The starting design is a 69-residue minibinder whose two helices lie against a largely helical surface of a HEAT repeat-containing protein from Glycomyces harbinensis.

Target sequence: MGLMQSGDPQNQEEGFANLLSLAGENIAALVEEFGAEDRDLGLRRWLLELIASAKTAGAIPILKEQLASSDEMLRYWARHGLEILDTKQSRTIL

Starting binder: QSLSSREARRRRRRRRRRRRFRRLARVLINILERQARALERDGSDPDEVLPVLNSIRRAARSFFRFLSQ

A model of the two together, with the target as the first chain:
Amino acid sequence: MGLMQSGDPQNQEEGFANLLSLAGENIAALVEEFGAEDRDLGLRRWLLELIASAKTAGAIPILKEQLASSDEMLRYWARHGLEILDTKQSRTIL
Amino acid sequence: QSLSSREARRRRRRRRRRRRFRRLARVLINILERQARALERDGSDPDEVLPVLNSIRRAARSFFRFLSQ
């Protein structure tokens, strides 16, 4: 059945890791696009989700800015992304 | 709590995760395509365009199974 095309857990992990790697490699373009998009809130939410998930220091300024967003999903992704970076940075240094 | 209820929740979670990956991958690919078109329109050096094209190829390869659903 077409609905039974299962995601192989290994393939899903590889896809997710590659998405995060590519997002991090292109963080400047993502941040620029987020800053330029001021009409489509849904797209802004998806962009910030991708930026937050990239786990790169280049995201920190926009994530800090969006902590004060009037939109609760943007605030959520901003907090989530900063928490990921803080936790990863702590484990790496200590 | 029945086993079929747990199975239904697992299936729903997997579908939501697949849909989320598909959307995020599409957003990234669209941005990279837009970047590549802008570089070509500006007559940019192939050395500036090639890294963007390689990023699009990597994204397509990485997301093949998610985008094909």
């Amino acid at each position: 059945m077409g609905l039974m095309q299962s995601g192989d857990p290994q393939n899903q992990e590889e896809g997710f890791a590659n998405l995060l790697s590519l997002a991090g490699e292109n963080i400047a373009a993502l941040v620029e696009e987020f800053g330029a998009e001021d009409r489509d809130l849904g797209l802004r939410r998806w962009l910030l989700e991708l930026i937050a998930s990239a786990k790169t220091a280049g995201a920190i300024p926009i994530l800090k800015e969006q902590l004060a967003s009037s939109d609760e999903m943007l605030r959520y992704w901003a907090r989530h992304g900063l928490e990921i970076l803080d936790t990863k940075q702590s484990r790496t240094i200590l | 709590q029945s086993l079929s209820s747990r199975e239904a929740r697992r299936r729903r979670r997997r579908r939501r995760r697949r849909r989320r990956f598909r959307r995020l991958a599409r957003v990234l690919i669209n941005i990279l395509e837009r970047q590549a078109r802008a570089l070509e329109r500006d007559g940019s050096d192939p050395d500036e365009v090639l890294p963007v094209l390689n990023s699009i190829r990597r994204a397509a390869r990485s997301f093949f199974r998610f985008l094909s659903q």

All structures and binding effects here come from computation rather than measurement.

The binder's first helix sets F21, L24, V27 and L28 against a hydrophobic patch formed by the target's F16, L19, L22, L43, W46, L47 and L50. Its second helix adds F63 against target L19 and F66 against target Q12. Around them, binder R20, R34 and R58 form salt bridges with target E49, E33 and E25, respectively. Each variant below mutates the best binder so far, called the template.

What does F21Y+R34K+S55N+F63R do to affinity? It leaves predicted affinity about where it was, so the template stays. Binder positions 21 and 63 both lose contact with target L19, while N55 gains a hydrogen bond to target N26 and K34 keeps the salt bridge to target E33. The gain may offset the losses.

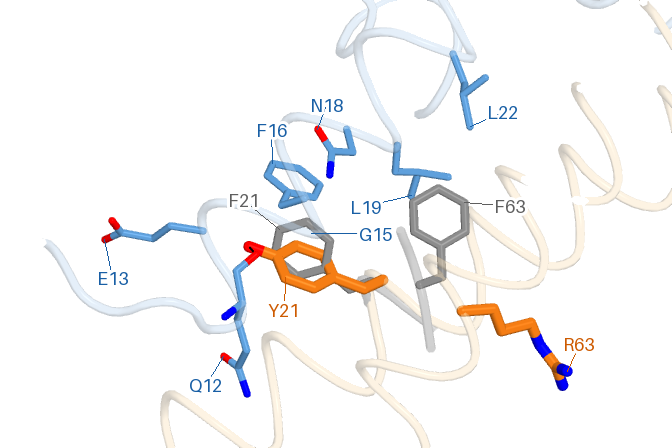
F21Y and F63R near target F16 and L19, with old side chains in gray, new ones in orange and target residues in blue. These views use one predicted model apiece and draw its polar contacts as dashes; the text follows the consensus of the predictions, so the two can differ.

Is V27S+L28V+A59Q+F66V better, worse or the same as the template? Far worse in the prediction, with no reliable placement on the target. In the template, V27 rests on target L43, W46 and L47, and L28 on target L19, L22 and L50. A polar serine and a shorter valine probably cover this greasy patch poorly, though the other mutations may contribute.

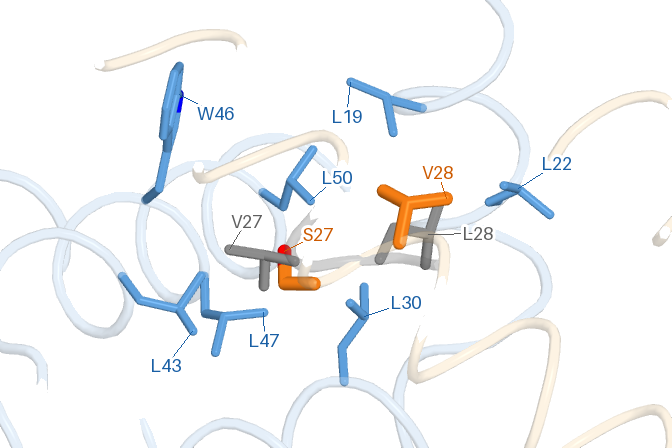
L28V and V27S beside target L19, L22, L43, W46, L47 and L50.

Would you agree or disagree that L24N+R34K+S62T makes a better binder? Disagree: predicted binding is about equal, and the template stands. Binder N24 keeps leucine's contact with target L50 but loses E49. Meanwhile, binder T62 settles against target G15, K34 preserves its salt bridge, and R17 gains one with target E13. A compact polar residue seems tolerable at position 24, at least in this company.

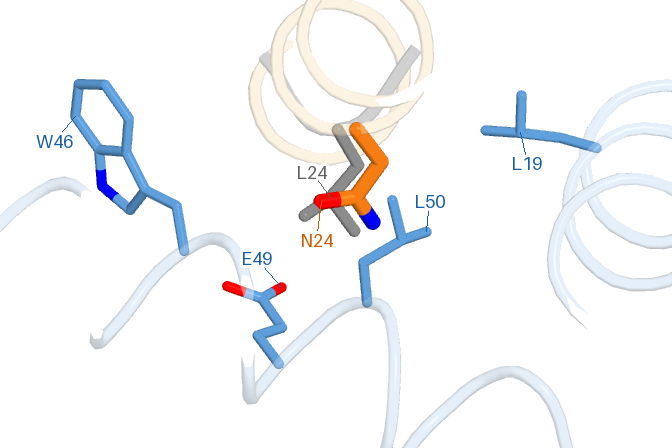
L24N among target L19, W46, E49 and L50.

Tighter or looser binding after L24R+S55D+R65H? Much looser, as modelled, and no convincing bound arrangement emerges. Binder L24 lay against target E49 and L50, where a long, charged arginine may fit badly. Binder S55 only grazed target L22 and N26, and an aspartate there could be repelled by the target's nearby E25.

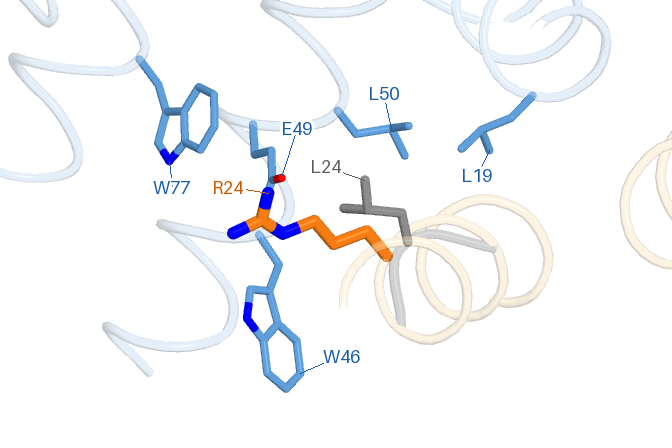
L24R overlaid on the template's pose, near target W46, E49, L50 and W77.

Is there any binding penalty from R23L+L24I+S55I? Yes, a large predicted one, and the binder's position becomes uncertain. The template leans R23 on target W46 and L24 on target E49 and L50. Every replacement is hydrophobic, so greasiness alone is evidently not enough. Shape may matter, since isoleucine branches closer to the backbone than leucine does.

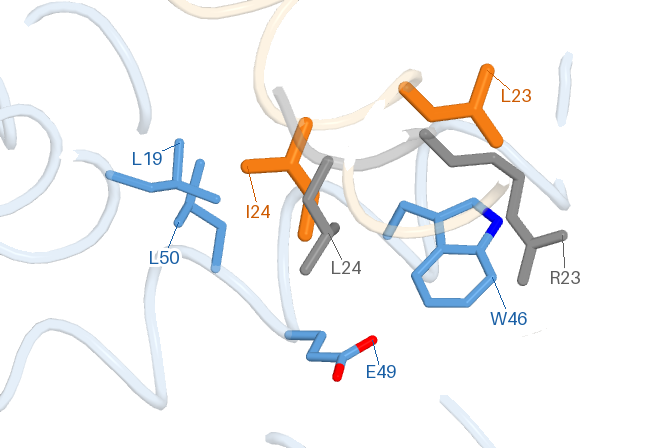
L24I and R23L with target L19, W46, E49 and L50.

How does Q1H+R23M+R65Q affect affinity? It raises predicted affinity, and this variant becomes the template. Binder M23 lies on target W46 as arginine did, and binder R20 picks up target F16. Methionine's flexible, uncharged chain plausibly suits the tryptophan ring. Positions 1 and 65 make no lasting target contact before or after, although their contribution cannot be excluded.

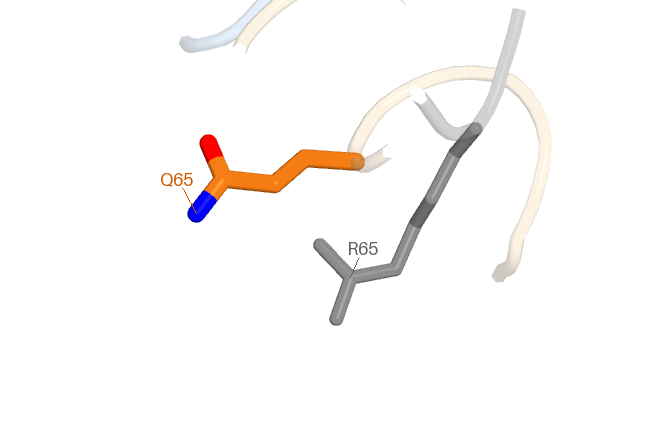
R65Q, with the old binder overlaid on the new pose and no target residue close enough to draw.

Does L28M+R34H+Q35V bind better, worse or the same? Far worse, by prediction, with no trustworthy pose to inspect. The mutations replace binder L28, which nestled against target L19, L22 and A23, and binder R34, which paired with target E33. Histidine is shorter than arginine and mostly neutral, so it would probably struggle to keep that salt bridge.

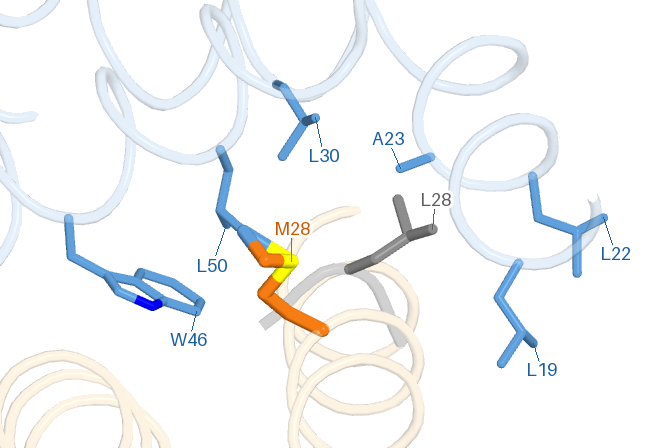
L28M amid target L19, L22, A23, L30 and L50.

Suppose someone says L32V+S55N+I56V beats the template: do you agree or disagree? Disagree, as it is predicted to bind worse. Binder V32 still touches target N26, and N55 now rests on target L22, but R58 loses its packing on that leucine and F66 slips off target F16. Binder position 56 stays clear of the target, so any effect there is probably indirect.

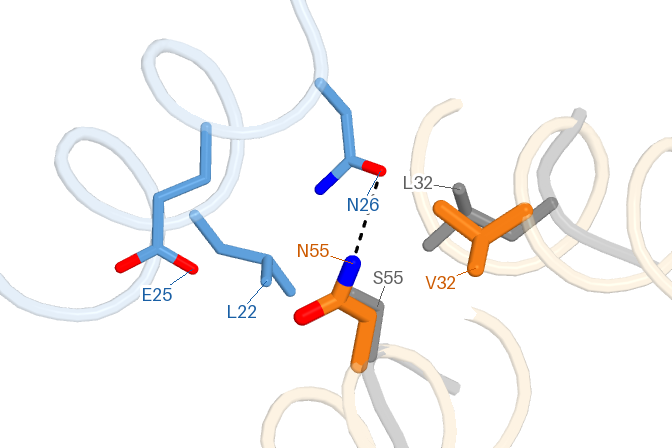
S55N and L32V beside target L22, E25 and N26.

Does R14F+F21Y+I31V+S62F tighten or loosen binding? It tightens predicted binding, and all four mutations enter the template. Where binder S62 hardly reached the target, F62 covers target G15, F16 and L19. Binder F14 meets target G7 and Q12 instead of S6, V31 trades target L47 for A29, and Y21 keeps only target F16. Filling the space at position 62 is an appealing explanation, but no variant tests it alone.

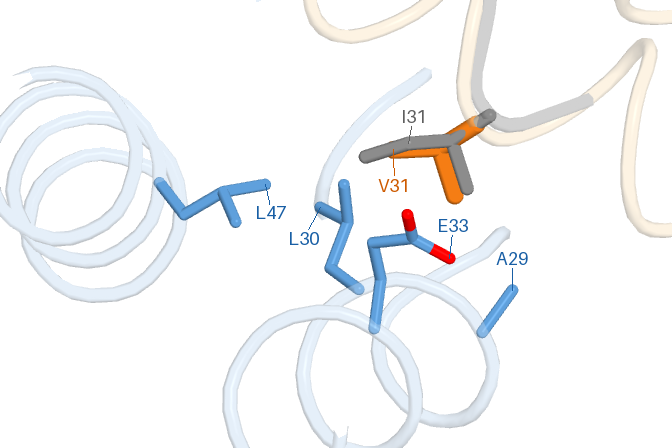
I31V with target A29, L30, E33 and L47.

Does R10K+L28D+S55L carry any binding penalty? Yes, a heavy one is predicted, and the binder finds no dependable pose. Binder L28 was surrounded by target L19, L22, A23, L30 and L50, and burying aspartate's charge there should be costly. Leucine also cannot reproduce the hydrogen bond that binder S55 makes to target N26 in this template.

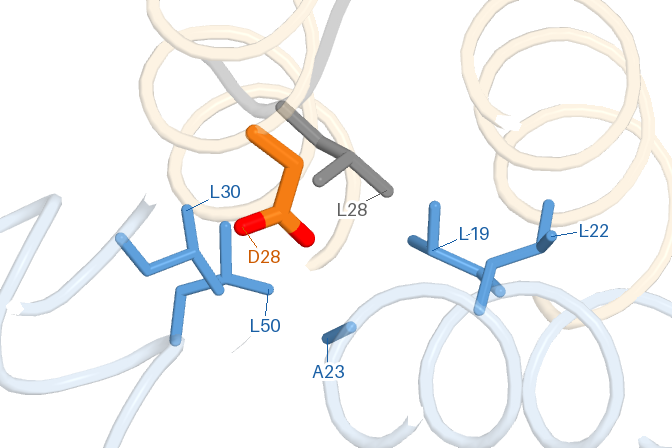
L28D overlaid on the template's pose, among target L19, L22, A23, L30 and L50.

What happens to affinity with E7W+R11L+L67I? Very little in the prediction, so the template is kept. None of these binder positions holds a steady contact with the target, before or after. Binder F66 regains target F16, without a clear benefit.

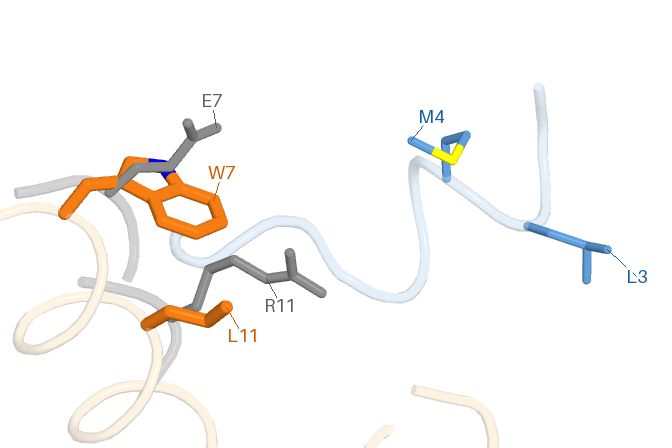
R11L and E7W with target L3 and M4.

Is L24R+A59F+Q69R better than, worse than or level with the template? It is predicted to be far worse. Binder R24 keeps leucine's contacts with target W46, E49 and L50 and even adds a salt bridge to E49, while F59 reaches target L19. Elsewhere, however, binder F14, S55 and R58 lose their hold on target G7, N26 and L22, respectively. The bulkier side chains may be nudging the helices out of place.

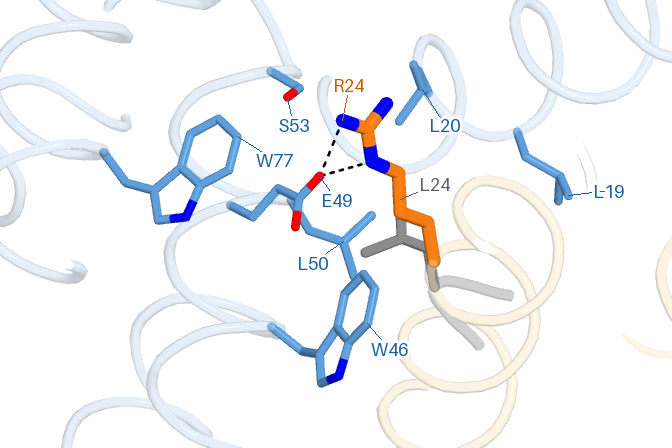
L24R among target L19, W46, E49, L50 and W77.

Agree or disagree: is Y21W+L24V+R34M+F66L a better binder? Disagree, since computed binding is much weaker. Binder V24 no longer reaches target E49, and M34 touches target E33 without the salt bridge. The hydrogen bond from binder S55 to target N26 also disappears. Binder W21 adds target L20 and L66 shifts from target G15 to F16, apparently too little to compensate.

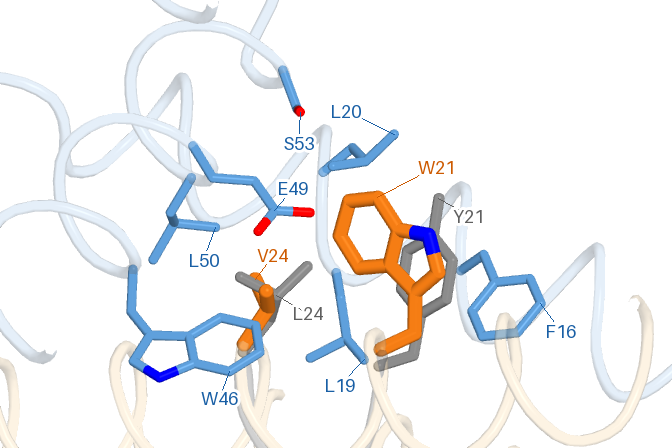
L24V and Y21W near target F16, L20, W46, E49 and L50.

Is binding tighter or looser with L28M+L32Y+R34K? Far looser, the prediction says. Binder M28 keeps most of leucine's neighbors but loses target L30. Binder Y32 gains a hydrogen bond to the backbone of target L22, while S55 loses its bond to target N26. Since K34 retains its salt bridge and was tolerated earlier, positions 28 and 32 are the likelier causes.

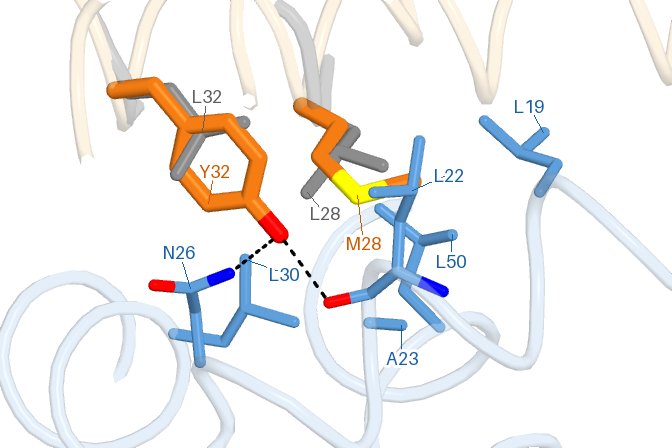
L28M and L32Y beside target L19, L22, N26 and L30.

Any cost to binding from R17L+M23L+Q35V+S55N? Yes, a steep predicted cost, with no clear docking position. Leucine cannot replace binder R17's salt bridge to target E13, and the template's M23 contact with target W46 and S55 bond to target N26 are also at risk. Leucine at binder position 23 has now accompanied two large drops, though never by itself.

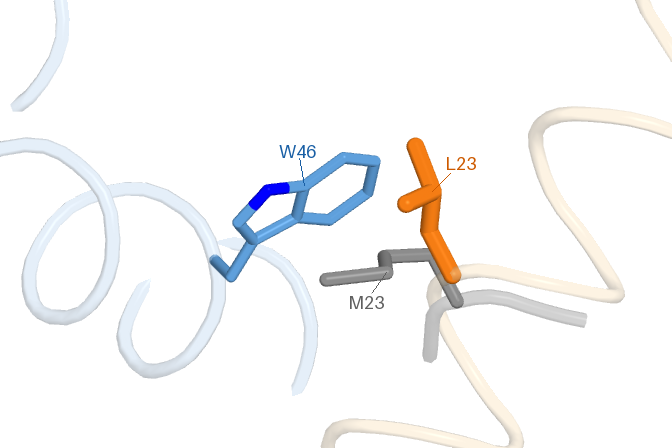
M23L overlaid on the template's pose, next to target W46.

What does E7N+F14M+Q69S do to affinity? Predicted affinity rises, making this the new template. Binder M14 sits on target P9 instead of G7 and Q12, while binder R18 takes up target Q12 and F66 gains target F16. Neither N7 nor S69 steadily touches the target. A flexible methionine may let this end of the interface settle, though all three mutations share the result.

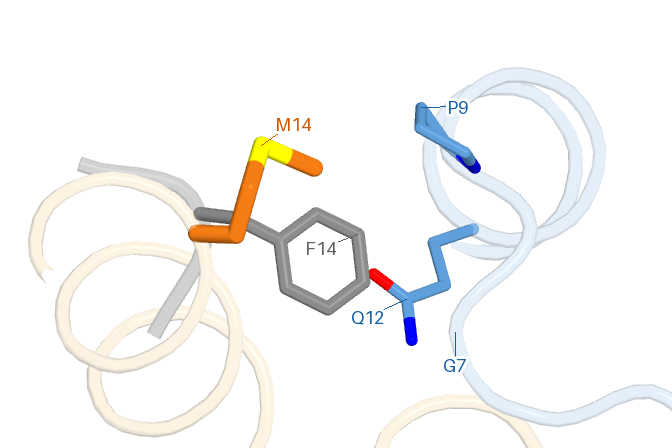
F14M near target G7, P9 and Q12.

Does L24K+A25V+R58V+F62Y come out better, worse or the same? Worse in predicted binding, so it is not kept. Binder K24 gains a salt bridge to target E49 but loses F16, and V25 stays on target L19. Binder V58 gives up the salt bridge to target E25, Y62 leaves target L19 and L22, and Y21 moves its hydrogen bond from target E13 to the G15 backbone. The new contacts seem not to repay the losses.

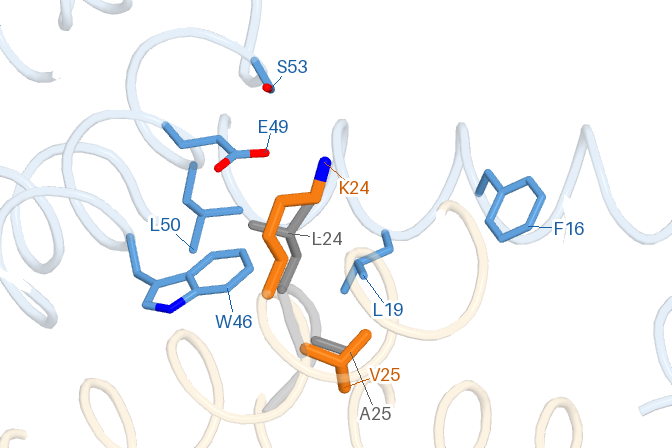
L24K and A25V with target F16, L19, W46, E49 and L50.

The best design overall is therefore the E7N+F14M+Q69S variant, which is predicted to bind far better than the start and has a confidently modelled interface. Relative to the start, it carries Q1H+E7N+R14M+F21Y+R23M+I31V+S62F+R65Q+Q69S.

Final binder: HSLSSRNARRRRRMRRRRRRYRMLARVLINVLERQARALERDGSDPDEVLPVLNSIRRAARFFFQFLSS

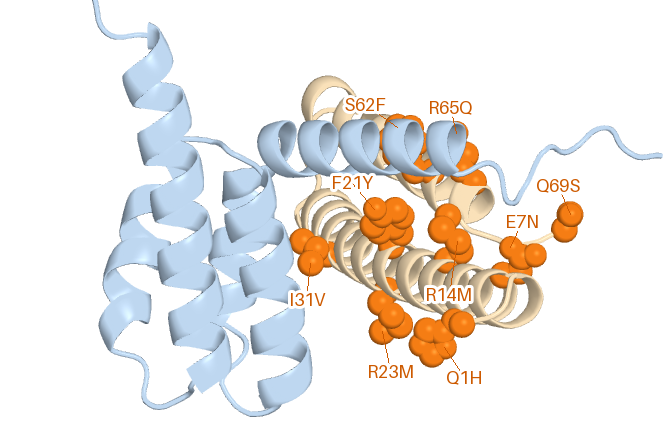
The final complex, with the target in pale blue, the binder in pale orange and side chains that differ from the start as orange spheres.

What does this target want from a binder? Because mutations came in groups, the lessons are inferences, but the predictions favor a closely fitted hydrophobic center. That means binder L28 among target L19, L22, A23, L30 and L50, binder V27 against target L43, W46 and L47, and binder L24 against target F16, W46, E49 and L50. Around this center, they favor methionine at 23 on target W46, phenylalanine at 62 over target L19 and L22, aromatic rings at 21 and 66 beside target F16, a small hydrophobic residue at 31 and methionine at 14. At the rim, they favor positive side chains at binder positions 17, 20, 34 and 58, facing target E13, E49, E33 and E25, respectively.

The predictions argue against removing those charges, and especially against replacing binder L28, where every variant fared far worse. At position 24, asparagine was tolerated, but variants with isoleucine, valine, lysine or arginine all lost predicted affinity, even when they gained a salt bridge.